# Substitutions in a minibinder against a bacterial cofactor biosynthesis domain

The site is built mostly from loops that place tryptophan and histidine rings among charged side chains and backbone polar groups. A binder has to cover the nonpolar surfaces while compensating the polar groups that it shields from water. The target is a bacterial dinitrogenase iron-molybdenum cofactor biosynthesis domain-containing protein, and the design is a 91-residue minibinder that meets it with helices 2 and 3.

Target sequence: MNNKTKSPKITSFSWGHLETSDGNSYKDAKLYPGGSEEWDWNETGTSHVPGIQPADVQALLDHDCEVIILSKGVNERLRTKEETRLLLEEKQLEYKILQTEKAISEYNDLAETKKVGALIHSTC

Starting binder: MSPEERLRFGKRQLRDFLRENRDQAYAGPEARRRFEEEASELAERISRALAEIGGGLTEEQEAAVVRVFDLIDRGGNPEALFAALEALLAQ

Modelled complex:
């Protein structure tokens, strides 16, 4: 009963669209142990450059992740700000920054056995 | 084929695409997604050619490329995306 905070799998992916095993669909997603939610760049003011900000990873920090996957986008146009990397390192969280399709594959593999979080960007 | 030729061809493709397909950006979510995917592929070709010609993108070129991708991802009024694609064509 408790410890049922498994990270949902990503079950479908195409340009601009992804689906998760918890029954949701997104253009961009935050995933973590126990759930998923829309990743809305307008809420944080994120753009491809300078990239993923500390505010973007807050939901992952709030949901007990032991490893975090940050996507670079399908075309690898999305960067990650140094401040974001430093924040994760300060929290002693393992993280990987990967092209979106590789990020999805790694996330799904890790979700079998670990409390993994991810920011998945399904376009550029 | 030289990067200058690829740039010229890529710009022609994007210019023709915009002229022939603007209406798709207003034709519902599926048509818009297809428009955005094709626009991003064409923008990527132009970006790569520009980078090869100049040994990297200039600051102005990078800003033009990034704005196209940011507008694709933010959604909203397609007119802003059209303007950004025209600005990229001017690079």
């Amino acid at each position: 009963m408790n410890n049922k905070t498994k990270s949902p799998k990503i079950t479908s992916f195409s340009w601009g669209h992804l689906e998760t095993s918890d029954g949701n669909s997104y253009k961009d997603a935050k995933l973590y142990p126990g759930g998923s939610e829309e990743w809305d760049w307008n809420e944080t003011g994120t753009s491809h450059v300078p990239g993923i900000q500390p505010a973007d990873v807050q939901a992952l920090l709030d949901h007990d992740c032991e490893v975090i996957i940050l996507s670079k986008g399908v075309n690898e146009r999305l960067r990650t700000k140094e401040e974001t990397r430093l924040l994760l390192e300060e929290k002693q969280l393992e993280y990987k920054i990967l092209q979106t399709e590789k990020a999805i594959s790694e996330y799904n593999d890790l979700a079998e056995t670990k409390k993994v979080g991810a920011l998945i960007h399904s376009t550029c | 084929m030289s990067p200058e030729e690829r740039l010229r061809f890529g710009k022609r493709q994007l210019r023709d695409f915009l002229r022939e397909n603007r209406d798709q950006a207003y034709a519902g979510p599926e048509a818009r997604r297809r428009f955005e995917e094709e626009a991003s592929e064409l923008a990527e070709r132009i970006s790569r050619a520009l980078a090869e010609i100049g040994g990297g993108l200039t600051e102005e070129q990078e800003a033009a490329v990034v704005r196209v991708f940011d507008l694709i991802d933010r959604g909203g009024n397609p007119e802003a995306l059209f303007a950004a694609l025209e600005a990229l064509l001017a690079q």

Every structure and outcome here reflects a computed view of the interface, not a laboratory measurement. Each trial is compared with the parent sequence, meaning the best design up to that point.

## Trial 1: R74K

Binder Arg74, on helix 3, only grazes target Asn42. The predicted consequence of R74K is that binding holds about level. Lys74 keeps the positive charge but finds no lasting partner, which suggests a peripheral position. The parent sequence stays.

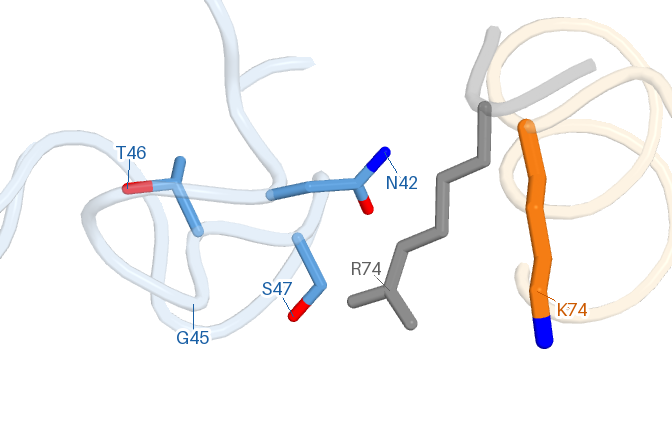
R74K with target Asn42, Gly45, Thr46 and Ser47, showing the old side chain in gray, the new one in orange and target residues in blue. The close-ups each come from a single predicted structure, whose polar contacts are dashed; the text follows the consensus of the predictions, so the two can differ.

## Trial 2: E37Y and D70H

Binder Glu37, on helix 2, rests against target Trp15. Binder Asp70, on helix 3, touches target Ser47 and hydrogen-bonds to both the backbone and side chain of His48. Of the parent sequence and the E37Y/D70H variant, the better predicted binder is the parent. The variant cannot be placed reliably on the target. Histidine may be a poor replacement for a compact carboxylate accepting hydrogen bonds, though Tyr37 could also contribute.

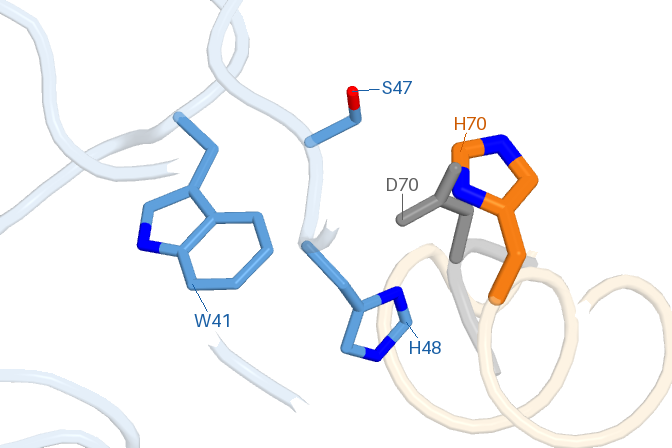
D70H beside target Trp41, Ser47 and His48.

## Trial 3: E37Q

Binder Glu37, against target Trp15, becomes an uncharged amide of similar size. The bottom line on E37Q is that predicted binding is essentially unaffected. Gln37 still lies on the indole ring, so this contact does not appear to need a charge. The substitution is not kept.

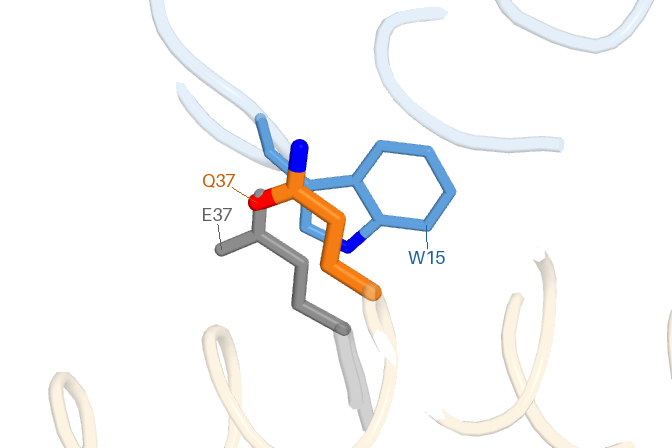
E37Q next to target Trp15.

## Trial 4: I72W

Binder Ile72, on helix 3, sits against Cys124, the last residue of the target chain. If I72W is made, binding is expected to be poorer. No dependable bound arrangement emerges, plausibly because an indole is too large for the space that isoleucine occupies.

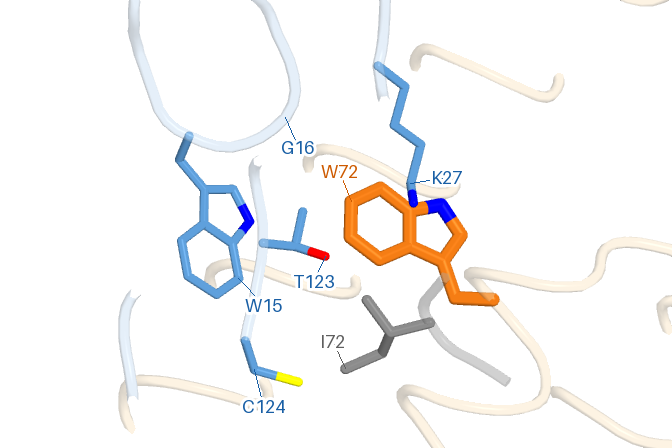
I72W among target Trp15, Gly16, Lys27, Thr123 and Cys124.

## Trial 5: F69K and D70S

On helix 3, binder Phe69 lies against target His48, Arg77 and Cys124, while its neighbour Asp70 engages target Ser47 and His48. For predicted binding, F69K with D70S is strongly detrimental. The variant has no trustworthy placement. Putting a cation beside target Arg77 and removing the carboxylate from its His48 partner are both likely costs, but this trial cannot separate them.

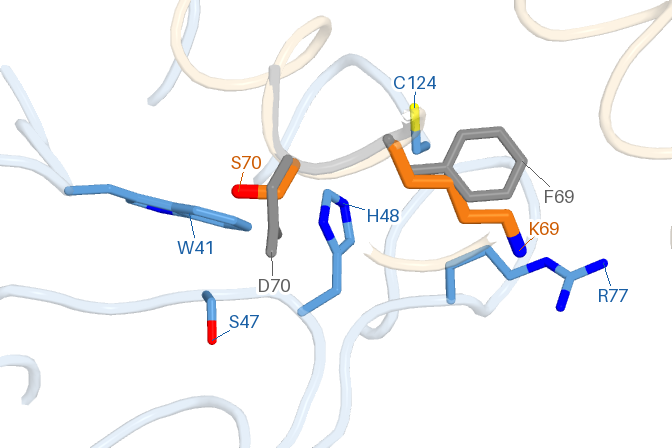
F69K and D70S laid onto the parent's pose, with target Trp41, Ser47, His48, Arg77 and Cys124.

## Trial 6: E44R and R74K

Binder Glu44, on helix 2, forms a salt bridge with target Arg77, and binder Arg74 brushes target Asn42. Bearing E44R and R74K, the binder is predicted to bind less strongly. Its position on the target becomes uncertain. Since R74K alone is neutral, the likelier cause is E44R, which exchanges an attraction for two neighbouring positive charges.

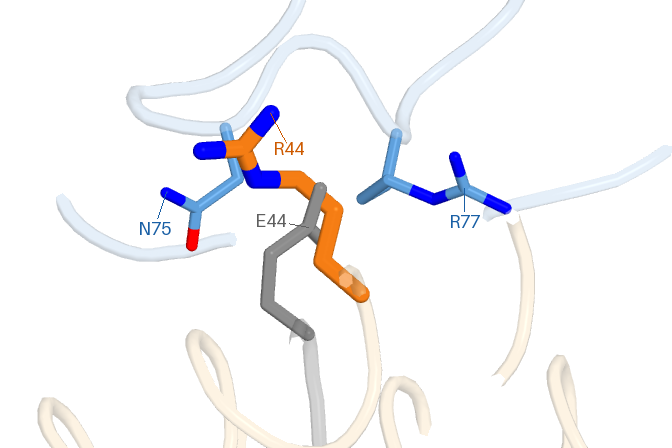
E44R near target Asn75 and Arg77.

## Trial 7: E37I

A branched hydrocarbon replaces binder Glu37 at target Trp15. The computed consequence of E37I is that binding holds, and the parent sequence stays. Ile37 only skims target Trp15 and Gly16. Binder Ser40 and Glu44 gain interactions with Trp15, and binder Arg33 shifts from target Gly16 to Lys27, while binder Glu62 and Val66 release target Arg79 and Val49. These gains and losses may roughly cancel.

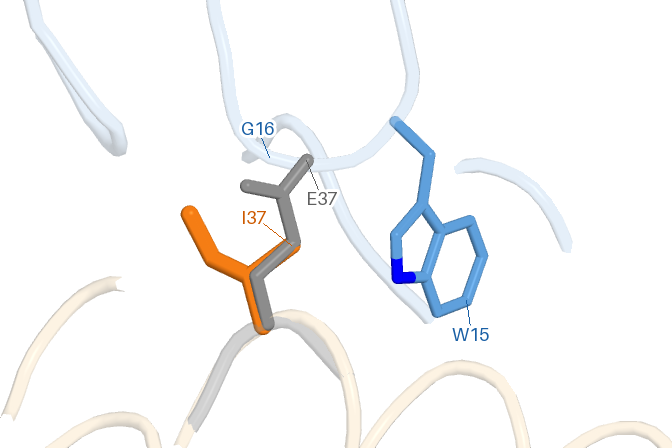
E37I with target Trp15 and Gly16, the old binder laid onto the new pose.

## Trial 8: E37Q, E44N and R74K

Binder Glu37 touches target Trp15, Glu44 pairs with target Arg77, and Arg74 just reaches target Asn42. Of the parent sequence and this triple variant, the better predicted binder is the variant, which becomes the new parent.

Gln37 and Lys74 keep the earlier contacts, and Asn44 replaces the salt bridge with a hydrogen bond to target Arg77. Binder Asp73 loses hydrogen bonds to target His48 and His121, meets Trp41 and approaches the like-charged Asp28. These contacts do not readily explain the gain. E37Q and R74K are each neutral alone, which points toward E44N or a joint effect.

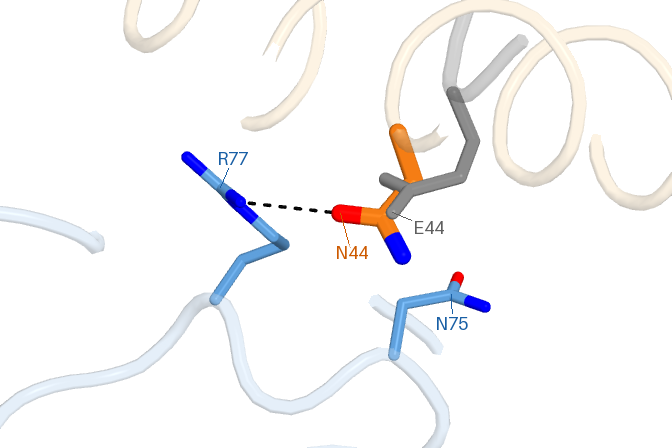
E44N beside target Asn75 and Arg77.

## Trial 9: Q37W

Binder Gln37, lying on target Trp15, becomes a tryptophan itself. The bottom line on Q37W is poorer predicted binding. The two tryptophans do touch. Elsewhere, binder Glu41 takes over from Ser40 in hydrogen-bonding to target Asn75, and binder Asp73 regains its bond to target His121. The contacts give no clear cause, although the extra bulk may disturb the seating of helix 2.

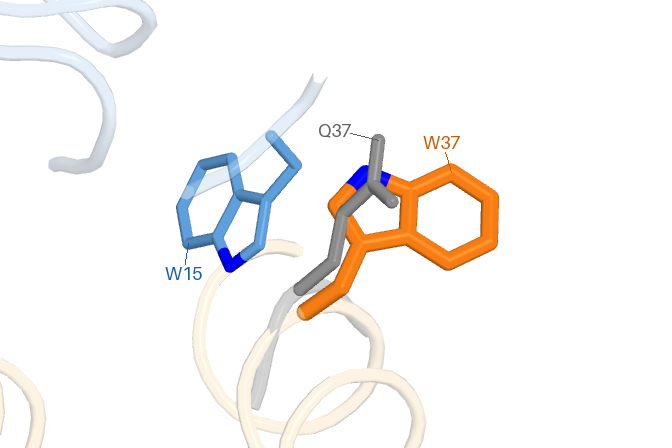
Q37W with target Trp15.

## Trial 10: V66F and I72Y

On helix 3, binder Val66 touches target Val49, and binder Ile72 touches target Cys124. If V66F and I72Y are made, binding is expected to be poorer. Phe66 extends its reach to target His48 and Arg77, and Tyr72 stays on Cys124. Binder Asp73 recovers hydrogen bonds to target His48 and His121 but loses its backbone bond to Lys27. The larger rings may shift the helix, offsetting the added contact.

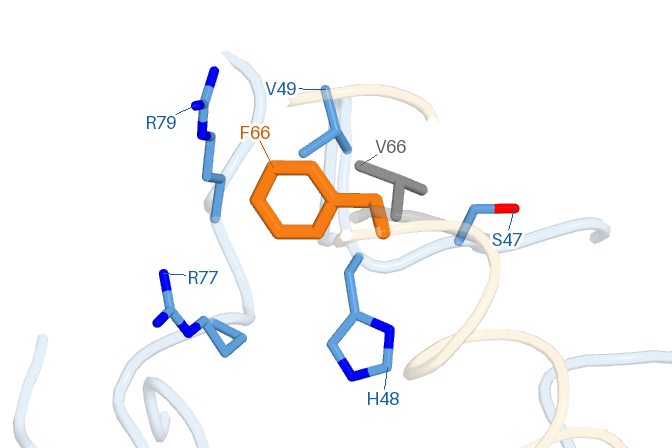
V66F among target Ser47, His48, Val49, Arg77 and Arg79.

## Trial 11: E62W, V65W and D73M

All three positions lie on binder helix 3. Glu62 forms a salt bridge with target Arg79, and Val65 grazes target Arg77. Asp73 holds target Lys27 by a salt bridge and a backbone hydrogen bond, bonds to Thr123, and touches Trp41 and His121 near Asp28. For predicted binding, the combination is severely detrimental. No reliable complex is obtained. Lost charge pairs and the bulk of two indoles are plausible causes, with neither isolated.

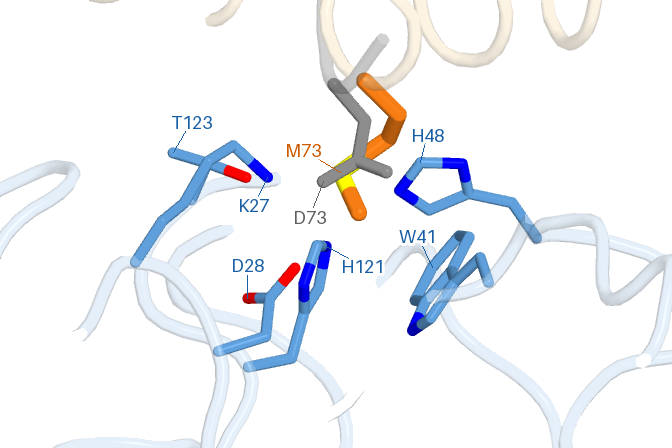
D73M laid onto the parent's pose, with target Lys27, Asp28, Trp41, His48, His121 and Thr123.

## Trial 12: S47Q and D70S

Binder Ser47, on helix 2, hydrogen-bonds to target Arg77, while binder Asp70 bonds to the target's own Ser47 and His48. Bearing S47Q and D70S, the binder is predicted to bind less strongly. Gln47 hardly reaches Arg77, and Ser70 has no consistent partner. Binder Glu62, Val66 and Phe69 also lose target Arg79, Val49 and His48, respectively. The replaced side chains may therefore help seat this whole stretch of helix 3.

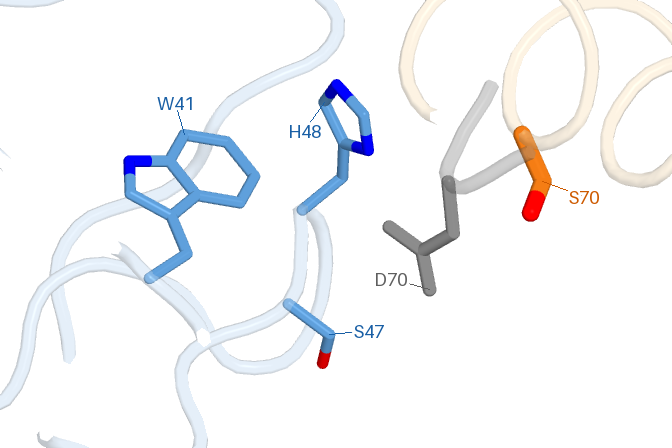
D70S near target Trp41, Ser47 and His48.

## Trial 13: F69L

Binder Phe69, set against target His48, Arg77 and Cys124, becomes a smaller aliphatic residue. The predicted consequence of F69L is that binding improves greatly, and the variant becomes the parent sequence.

Leu69 keeps the same partners. The backbone of binder Ile72 gains a hydrogen bond to target Lys27, while binder Asp73 loses its salt bridge to that lysine and binder Ser40 its bond to target Asn75. Leucine probably fits this space more easily than the rigid ring, letting the helix settle.

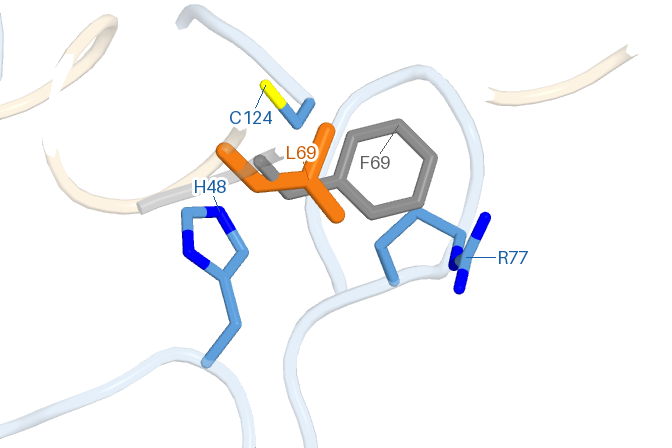
F69L with target His48, Arg77 and Cys124.

## Trial 14: R33E, N44F and K74I

Binder Arg33, on helix 2, touches target Gly16, Asn44 hydrogen-bonds to target Arg77, and Lys74 brushes target Asn42 and Thr46. Of the parent sequence and this variant, the better predicted binder is the parent. Glu33 lies on target Trp15, Phe44 covers target Asn75, Arg77 and Cys124, and Ile74 remains marginal. Binder Ile72 loses Cys124. The new ring may compete for that surface while sacrificing a hydrogen bond, but the charge reversal at position 33 could matter too.

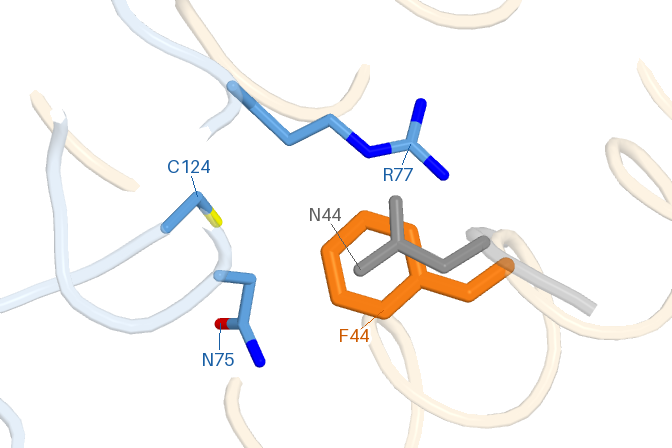
N44F beside target Asn75, Arg77 and Cys124.

## Trial 15: G75K

Binder Gly75, in the loop after helix 3, makes glancing contact with target Lys27. The bottom line on G75K is poorer predicted binding. Lys75 now presses against Lys27, and the backbones of binder Ile72 and Asp73 both lose their hydrogen bonds to it. Asp73 regains polar contacts, including the salt bridge, but leaves target Trp41. The added bulk and like charge probably dislodge the target lysine from the helix end.

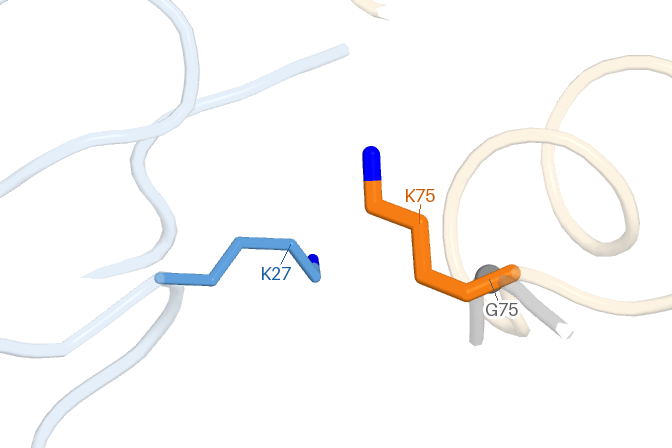
G75K next to target Lys27.

## Trial 16: L69Q, D70W and I72D

Binder Leu69 contacts target His48, Arg77 and Cys124, and Asp70 bonds to target Ser47 and His48. Binder Ile72 touches target Trp15 and Cys124, with its backbone bonded to Lys27. For predicted binding, these substitutions are strongly detrimental. The bound geometry is too uncertain to interpret. Turning two nonpolar contacts polar while replacing the carboxylate with an indole likely disrupts too much at once.

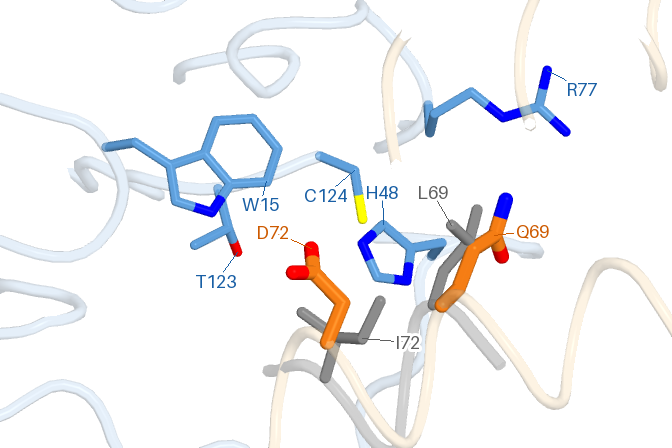
L69Q and I72D with target Trp15, His48, Arg77, Thr123 and Cys124.

## Trial 17: L69N and D73Y

Binder Leu69 sits against target His48, Arg77 and Cys124. Binder Asp73 touches target Trp41 and His121, bonds to Lys27 through its backbone, and lies near the negative Asp28. If L69N and D73Y are made, binding is expected to be better, and both are carried forward.

Asn69 retains leucine's partners. Tyr73 keeps the backbone bond, rests on target Asp28, Trp41 and His121, and hydrogen-bonds to the backbones of target Trp39 and Trp41. Binder Ser40 regains target Asn75, and binder Ile72 adds target Thr123. Relieved repulsion and the new hydrogen bonds plausibly help, though neither substitution is tested alone.

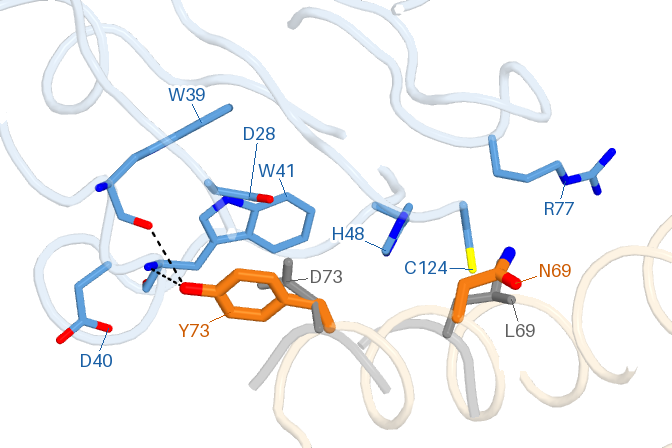
D73Y and L69N among target Asp28, Trp39, Asp40, Trp41, His48, Arg77 and Cys124.

## The design with E37Q, E44N, F69N, D73Y and R74K

The trial 17 variant is the best overall. It is predicted to bind far better than the starting design, and its interface is modelled with confidence.

Final binder: MSPEERLRFGKRQLRDFLRENRDQAYAGPEARRRFEQEASELANRISRALAEIGGGLTEEQEAAVVRVNDLIYKGGNPEALFAALEALLAQ

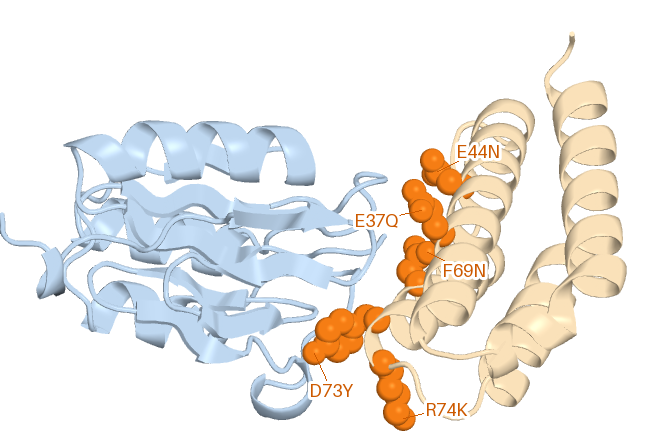
The whole final complex, with the target pale blue, the binder pale orange and side chains that differ from the start as orange spheres.

## What this target wants from a binder

The predictions favor an interface centred on binder positions 69, 70, 72 and 73 of helix 3. Position 69 suits a compact side chain against target His48, Arg77 and Cys124: leucine outperforms phenylalanine, and asparagine works alongside Tyr73. That tyrosine reaches the target backbone without placing a negative charge by Asp28. Binder Asp70 supplies hydrogen bonds to target Ser47 and His48, and every variant replacing it fares worse, although each carries other substitutions. Position 72 favors isoleucine over tryptophan against target Cys124. Binder Glu62 and Val66 extend the interface with a salt bridge to target Arg79 and a small nonpolar contact with Val49.

On helix 2, the favored designs offer target Arg77 short, neutral hydrogen-bonding partners, Asn44 and Ser47. Binder Arg33, Gln37 and Ser40 cover target Trp15, and position 37 tolerates glutamate, glutamine or isoleucine.

The predictions argue against tryptophan at binder positions 37 and 72, and against lysine at 75, where glycine appears to leave room for target Lys27. With less certainty, because the substitutions come in groups, they also discourage positive charges facing target Arg77 and large aromatic residues at binder positions 44, 62, 65, 66 and 70.